# Designing a minibinder for a Knr4/Smi1-like protein

The target is a Knr4/Smi1-like domain-containing protein from Streptomycetaceae.

Target sequence: MRERVEAAGAGPCGSEVFGAAGHGWIVEDPLTRDELAELEAQVGVRLPEEYRSFLRHVGAGGAGPAYGLFPVRRVGGRWRWEGDGADLADLSRLAEPFPERGPDAELIDDLLARRPEEEDFDDIEDFDDAFEAWDERWADVMFVPERTAGALVISHLGCAQREWLIVTGAHRGTIWSDCRVDDMDLAPLLDGDGRPVTFARWYTDWLEKAERTALATP

Starting binder: MSEDEKVHKKLQRYARIAHEDPKLAVKLALVLKQKYPEYEELIDAFIREVEERYGPIDKEELGV

The two are predicted to dock like this:
């Protein structure tokens, strides 16, 4: 797999793959067995098998779907994921089961009904201030740490859209889309048959599409 | 809160607007750049992210 990623990045159209400017086609070195054990001891849970296999045999992160797979790195003696939105995950809750249900629908509807509209303001900076106040309330409801217990942010699509790997609970090993900025709760990524997408499928589906683009004749 | 933290938090909020109204998100970012010109690289990176995700935006049309 690592060799396929490198070959795609060397392709004549590698820069045309969405998000490639973010990861630069770099795949970070795989974790050693001892490093993975240390990481799992730190977070208190065994990572999903497909992701563990990727970390051990392909790399710690880098080139991948969207703007890339968030690398896991040891910084100051502690392991952490690094990327735009990686800190949304509460690693102290990684061993807790990912919730089956999101925030109350009536509360969401009430908040959305109060969202400021730019057209109601003469001054764009007054709109910005009103939106800030509303956004804090939205975040208090939609971005509570309990909502994403048992999950990791592993990629982003830009503009606050992210993808999560579920580590603990009934949905373990599946990828979930985070478009809470689009009036939606977290939702599982589904294939064309409505089946949940797992880590390995998520990565290989991206790689197959990326290869078709990157290796195409200009 | 430092200027750095303030600018980053504003761009995070503008990213949330961009999904429904990418023109408004870019307009807010351009206004922010006028106030914090030393953050031009960060703000321009945000604008490129919006355009990559949602398509190019005619910035002259925005009136900033």
């Amino acid at each position: 797999m690592r060799e396929r990623v490198e070959a795609a990045g060397a392709g004549p159209c590698g820069s045309e793959v969405f998000g490639a400017a973010g990861h630069g086609w770099i795949v970070e070195d795989p974790l050693t067995r001892d490093e993975l054990a240390e990481l799992e001891a730190q977070v208190g849970v065994r990572l999903p098998e497909e992701y563990r296999s990727f970390l051990r045999h392909v790399g710690a992160g880098g080139a991948g779907p969207a703007y890339g797979l968030f690398p896991v790195r040891r910084v100051g003696g502690r392991w952490r994921w690094e990327g735009d939105g990686a800190d949304l995950a509460d690693l102290s809750r990684l061993a807790e089961p990912f919730p089956e249900r999101g925030p109350d629908a009536e509360l969401i509807d009430d908040l959305l009904a109060r969202r400021p509209e730019e057209e109601d303001f003469d001054d764009i900076e007054d709109f910005d201030d009103a939106f800030e106040a509303w956004d804090e309330r939205w975040a208090d409801v939609m971005f509570v740490p309990e909502r994403t217990a048992g999950a990791l942010v592993i990629s982003h699509l830009g503009c606050a859209q992210r993808e999560w790997l579920i580590v603990t609970g009934a949905h373990r090993g599946t990828i979930w889309s985070d478009c809470r900025v689009d009036d939606m709760d977290l939702a599982p990524l589904l294939d064309g048959d409505g089946r949940p997408v797992t880590f390995a499928r998520w990565y290989t589906d991206w790689l197959e599409k990326a290869e078709r683009t990157a290796l195409a004749t200009p | 809160m430092s200027e750095d933290e303030k600018v980053h938090k504003k761009l995070q909020r503008y990213a949330r607007i961009a999904h429904e109204d990418p023109k408004l998100a870019v307009k807010l970012a351009l206004v922010l750049k006028q106030k914090y010109p030393e953050y031009e690289e960060l703000i321009d990176a945000f604008i490129r992210e919006v355009e990559e995700r949602y398509g190019p935006i005619d910035k002259e049309e925005l009136g900033v």

All structures and binding effects here are computed predictions, and experiments might tell a different story.

## 1. K27→W

In the binder's second helix, K27 rests against target I124. What happens with K27→W?

The modelled interaction gets much weaker. The mutant cannot be placed reliably on the target, so its contacts offer no explanation. The starting design remains the template, the binder on which the next mutant is built.

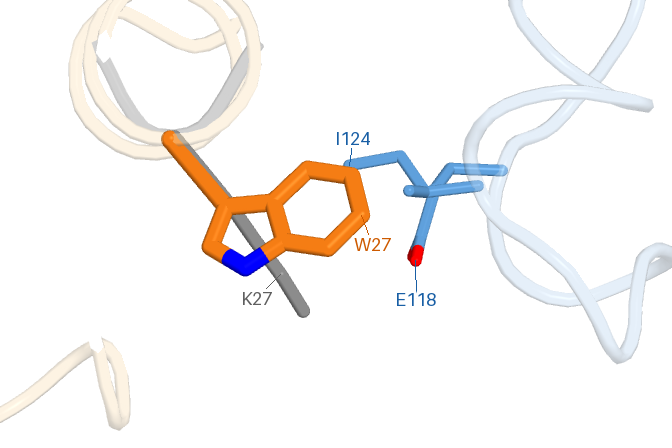
K27→W overlaid on the template's pose, with the old side chain gray, the new one orange, and target E118 and I124 blue. Only one of the repeated predictions is pictured each time, with dashes for its possible hydrogen bonds; some don't hold up in repeat predictions, and the text doesn't count them.

## 2. A15→Y and E20→K

In the binder's first helix, A15 touches target C159, while E20 pairs with target R115 near the acidic D182 and D183. What do A15→Y and E20→K do together?

They strengthen the modelled interaction. Y15 reaches target A160 as well as C159, and K20 forms a salt bridge with target D183. Replacing repulsion with attraction plausibly helps, as might the larger ring, but neither substitution is tested alone. This mutant becomes the template.

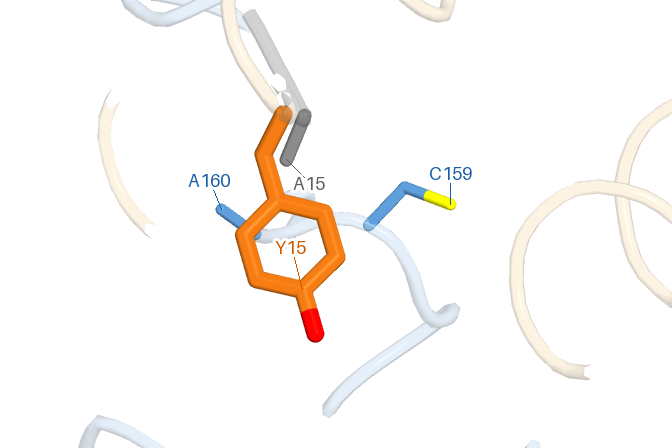
A15→Y beside target C159 and A160.

## 3. R16→K, K35→R and Y54→P

Binder R16 pairs with target D135 and touches F131 and V181. Binder K35 pairs with target E125, and binder Y54 contacts target C159 and Q161. How do R16→K, K35→R and Y54→P fare?

The modelled interaction weakens, so the template stays. The salt bridges survive, but K16 loses arginine's packing and P54 has no lasting target contact. Either loss could matter, and proline may also disturb the third helix.

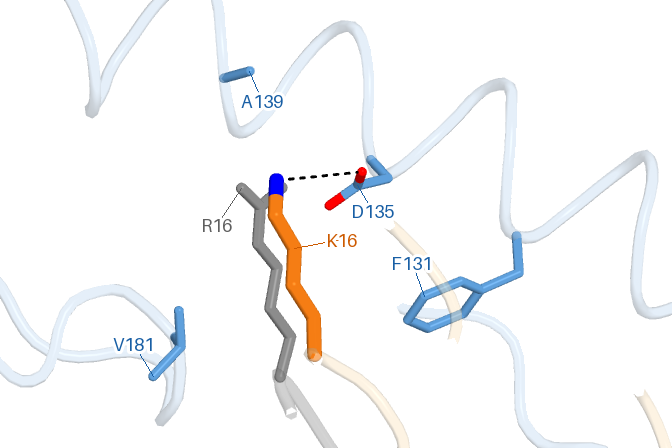
R16→K among target F131, D135, A139 and V181.

## 4. V50→T

V50, in the binder's third helix, lies against target C159. What follows from V50→T, which swaps a methyl group for a hydroxyl?

A far weaker modelled interaction follows, and valine is kept. T50 only grazes C159. Since the side chains are similar in shape, polarity is the likely problem, either at the interface or within the binder's own fold.

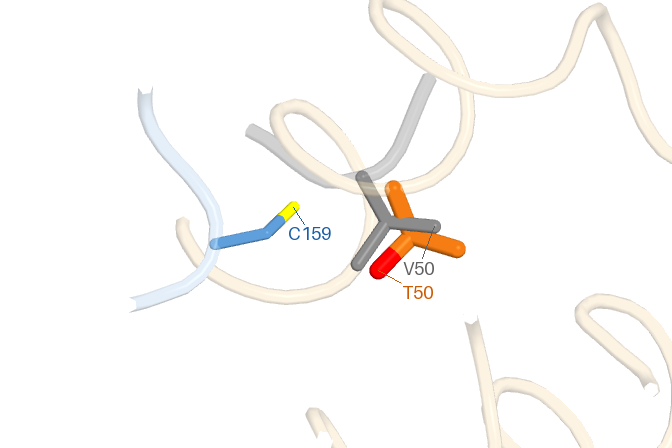
V50→T next to target C159.

## 5. L28→R

From the second helix, binder L28 meets target I124, F127 and D128. How does this mixed surface receive L28→R?

The modelled interaction weakens sharply, and leucine stays. R28 finds a salt bridge with target E118, but binder Y14 loses target D128 and binder I17 loses target F127. A long, charged side chain seems to unsettle the hydrophobic patch more than new salt bridges can repay.

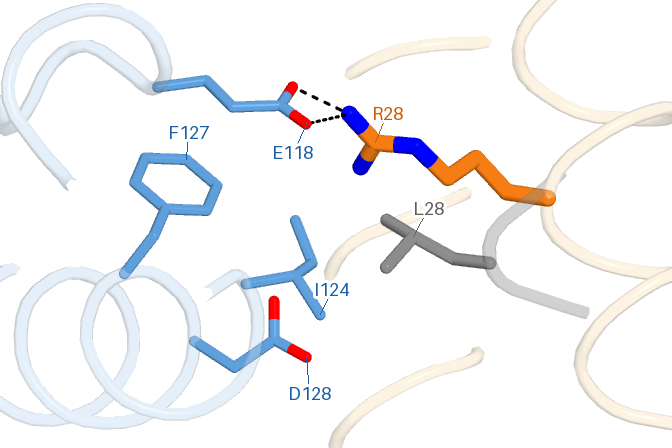
L28→R with target E118, I124, F127 and D128.

## 6. D4→E, V31→I and Y36→F

Binder V31, in the second helix, just brushes target I124 and E125. Binder D4 in the first helix and Y36 in a loop have no regular target partner. What comes of D4→E, V31→I and Y36→F?

The modelled interaction gets stronger, and all three enter the template. I31 now sits against target I124, while E4 and F36 stay out of contact. Isoleucine's extra carbon is the most visible explanation, although the other substitutions could act through the fold.

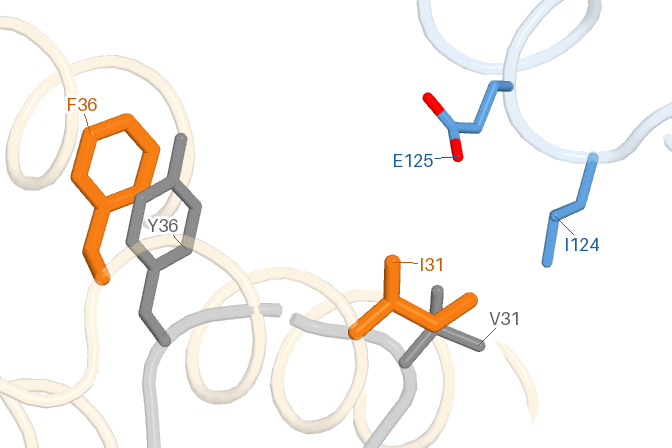
V31→I and Y36→F, shown with target I124 and E125.

## 7. E60→D

Binder E60 lies in a loop and makes no consistent contact with the target. Does E60→D matter?

The modelled interaction hardly changes, and the template keeps E60. D60 also lacks a target partner, probably explaining why a shorter side chain of the same charge has little effect.

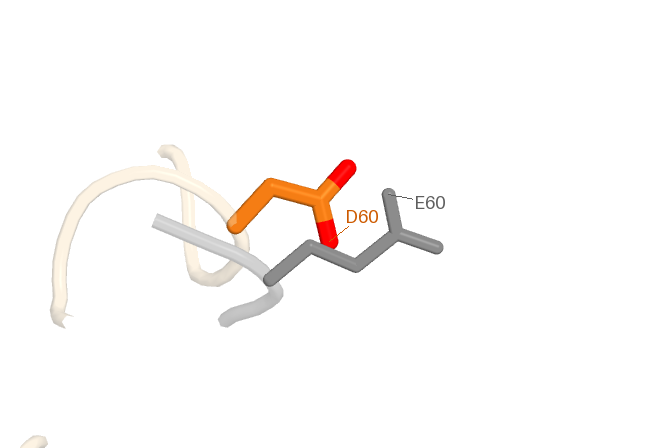
E60→D, with no target residue near enough to draw.

## 8. I17→D, K20→N and K35→R

Binder I17 nestles against target F127 and F131, while binder K20 and K35 pair with target D183 and E125, respectively. What is the effect of I17→D, K20→N and K35→R?

The modelled interaction becomes far weaker, and the template stands. No dependable bound arrangement emerges, so any reason is conjecture. Aspartate would put a charge against aromatic rings, and asparagine cannot keep lysine's salt bridge.

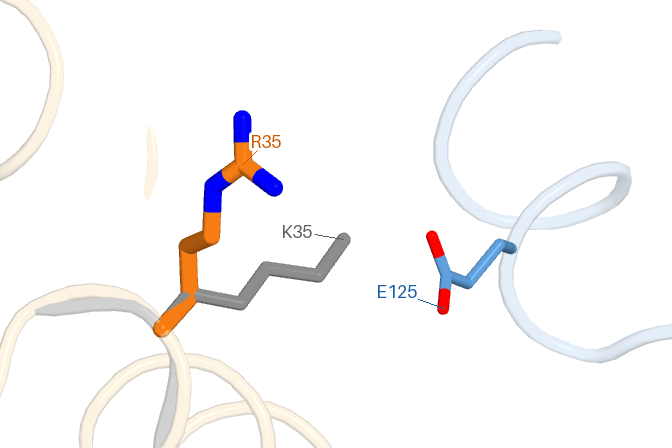
K35→R near target E125, with the mutant overlaid on the template's pose.

## 9. R53→F

R53, in the binder's third helix, touches target C159 and hydrogen-bonds to Q161 and the backbone of L157. Where does R53→F lead?

It leads to a stronger modelled interaction, and F53 joins the template. The ring gives up those hydrogen bonds and lies on target G158 and C159, while binder E52 gains contact with target F18. Glycine has no side chain, so it probably offers a surface that suits a flat ring.

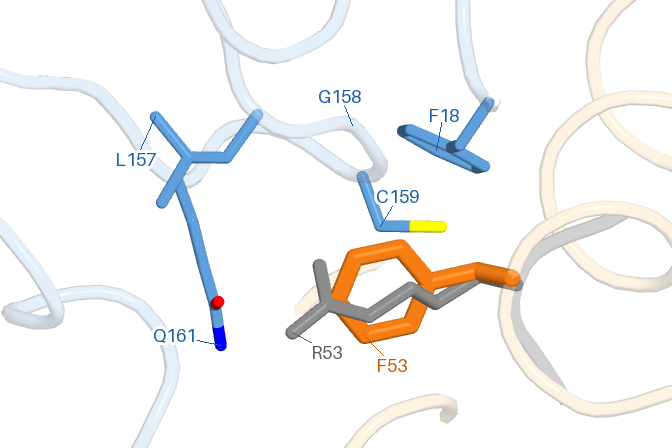
R53→F with target F18, L157, G158, C159 and Q161.

## 10. E49→R

Binder E49, also in the third helix, touches target C159 and hydrogen-bonds to its backbone, but sits near the like-charged target D84. What does reversing the charge with E49→R do?

It leaves the modelled interaction about level, and the template unchanged. R49 scarcely reaches C159, and binder E52 loses its packing against target F18 and Y67. Relief from repulsion may be offset by the lost contacts.

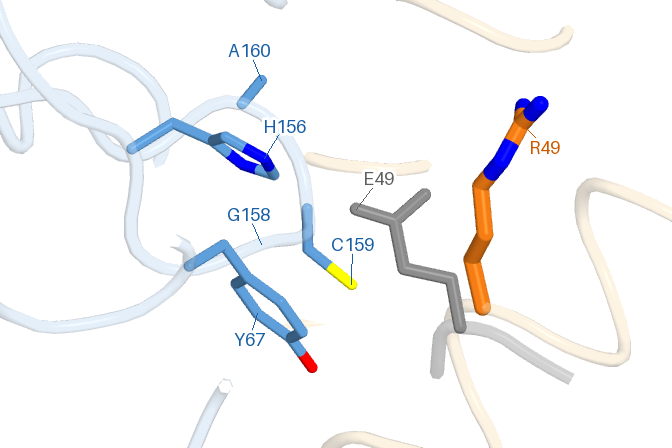
E49→R near target Y67, H156, G158, C159 and A160.

## 11. E49→Q and E52→T

Binder E49 bonds to the backbone of target C159. A turn away, binder E52 leans on target F18 and Y67, hydrogen-bonding to the latter. What about E49→Q with E52→T?

The modelled interaction holds roughly steady, and neither is adopted. Q49 keeps the backbone bond without the charge, while T52 only skims Y67. The contacts of E52 appear dispensable, unless the substitutions cancel out.

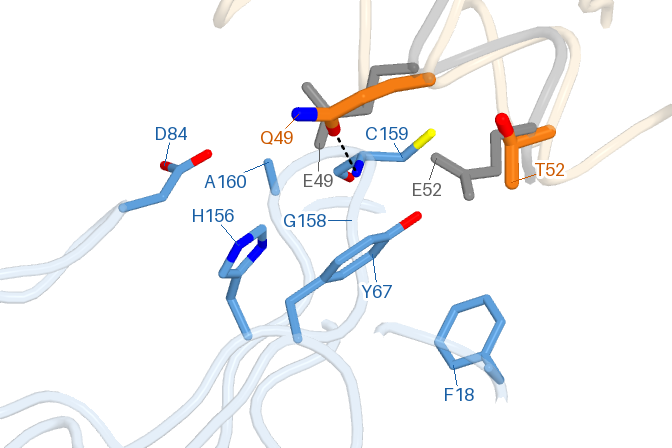
E49→Q and E52→T with target residues including F18, Y67, D84 and C159.

## 12. I17→V, E52→A and F53→L

Binder I17 meets target F127 and F131, binder E52 meets target F18 and Y67, and binder F53 covers target G158 and C159. How does the complex respond to I17→V, E52→A and F53→L?

Its modelled interaction gets much weaker, so the template is retained. V17 keeps only F131, L53 keeps only C159, and A52 is almost out of reach. Binder H19 also loses target Q161. Because E52 could be replaced in mutant 11, suspicion falls on positions 17 and 53, or on the combined loss of packing.

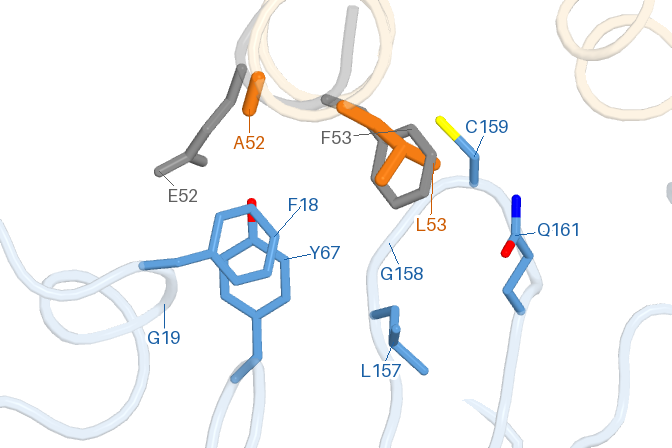
F53→L and E52→A with target residues including F18, Y67, G158 and C159.

## 13. I17→R and H19→F

In the first helix, binder I17 contacts target F127 and F131. Binder H19 hydrogen-bonds to target Q161 and the C159 backbone, and touches V181 and D182. What results from I17→R and H19→F?

The result is a far weaker modelled interaction, and both are dropped. R17 pairs with target E117 but leaves F127, and F19 retains only D182. Binder R16 also loses its bonds to target V181 and D183. As in mutant 8, a charge at position 17 may be costly, though the bulkier F19 could share the blame.

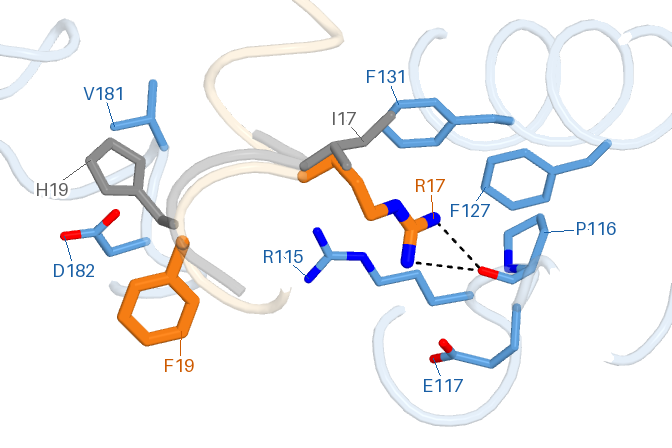
H19→F and I17→R with target residues including E117, F127, F131 and D182.

## 14. E49→H

Binder E49 still bonds to the target's C159 backbone, close to D84. Does E49→H shift the balance?

The modelled interaction is essentially unchanged, and E49 stays. H49 makes only glancing contact with C159. With arginine, glutamine and histidine all tolerated, neither the charge nor the backbone bond seems decisive here.

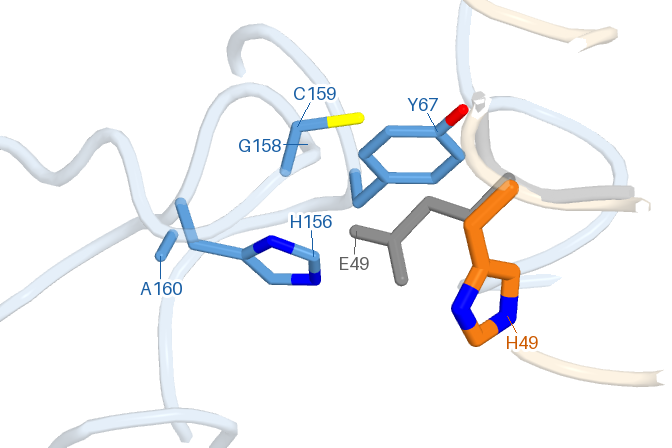
E49→H beside target Y67, H156, G158, C159 and A160.

## 15. R16→Q and E52→Q

Binder R16 now lies along target F131, W134, W138 and V181, pairing with D135 and D183 near the positive R115. Binder E52 contacts target F18 and Y67. What happens with R16→Q and E52→Q?

Little changes in the modelled interaction, and the template stays. Q16 preserves the packing and hydrogen-bonds to D183, while Q52 largely withdraws. Lysine in mutant 3 kept the charge but lost the packing, so packing may matter more at position 16. Both mutants carry other substitutions, however.

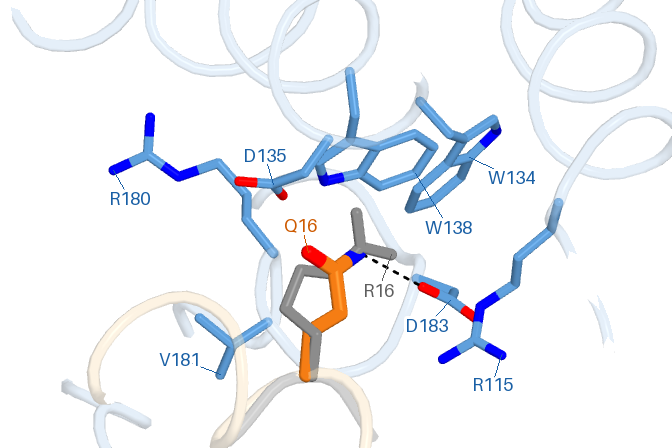
R16→Q amid target residues including R115, W134, D135, W138 and D183.

## 16. Y15→A, I17→V and H19→A

Binder Y15 touches target C159 and A160, binder I17 touches target F127 and F131, and binder H19 bonds to target C159 and Q161. How do Y15→A, I17→V and H19→A turn out?

The modelled interaction stays about as strong, and the template is kept. A15 makes only faint contacts, V17 retains F131, and A19 touches target D182. Binder V50 and Y54 settle against target C159, perhaps compensating. This tolerance hints that E20→K mattered more in mutant 2, and that I17→V alone does not explain mutant 12.

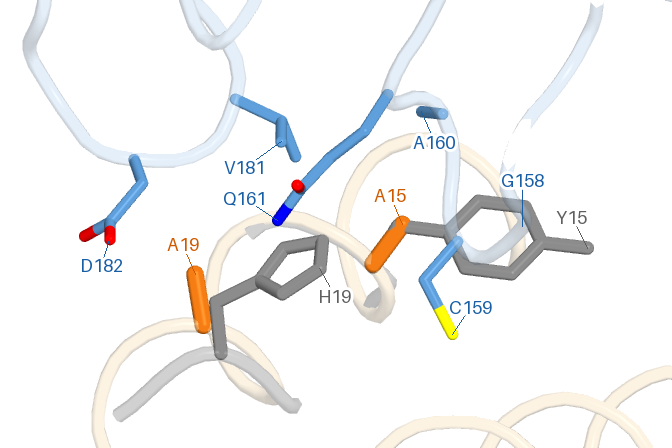
H19→A and Y15→A with target residues including C159, A160, Q161 and D182.

## 17. L24→R and K27→L

In the second helix, binder L24 fits against target E118, I124 and F127, and binder K27 also touches I124. What do L24→R and K27→L bring?

They weaken the modelled interaction and are not kept. L27 still reaches I124, but R24 loses F127 without forming a salt bridge to E118, and binder I31 slips off I124. As with L28→R, arginine probably suits this patch poorly, although K27→L may contribute.

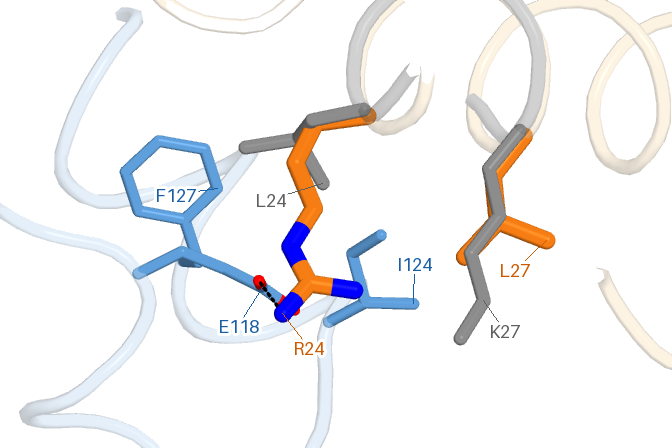
L24→R and K27→L beside target E118, I124 and F127.

## What this target wants from a binder

The best design is mutant 9, which carries D4→E, A15→Y, E20→K, V31→I, Y36→F and R53→F. Its modelled interaction is much stronger than the starting binder's, and its interface is predicted with confidence.

Final binder: MSEEEKVHKKLQRYYRIAHKDPKLAVKLALILKQKFPEYEELIDAFIREVEEFYGPIDKEELGV

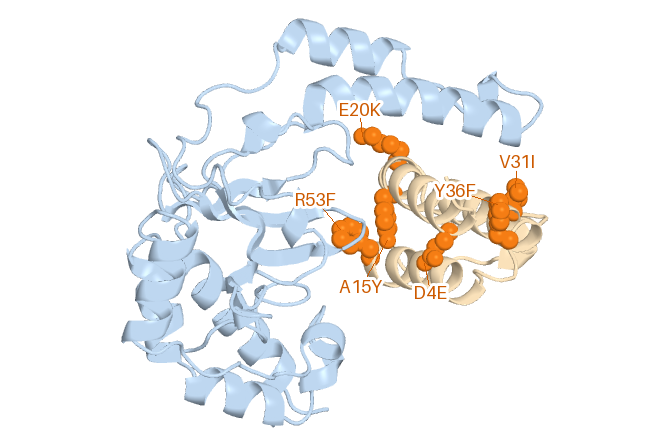
The final complex, with the target pale blue, the binder pale orange, and side chains that differ from the start as orange spheres.

The predictions favor aliphatic side chains at binder positions 17, 24, 28 and 31, covering the patch formed by target I124, F127 and F131. Near target G158 and C159, they favor an aromatic ring at binder position 53 and nonpolar valine at 50.

Binder position 16 appears to need a side chain that can lie along target F131, W134 and W138, as arginine and glutamine do. Lysine at binder position 20 suits target D182 and D183. Binder K10, R13 and K35 also pair with acidic target residues, though their individual worth is untested. Binder positions 15, 19, 49, 52 and 60 accept at least some substitutions.

The predictions argue against arginine at binder position 28 and, less directly, against charges at 17 and 24, even with acidic target residues nearby. They also disfavor tryptophan at 27, threonine at 50, trimming 17, 52 and 53 together, and possibly proline at 54.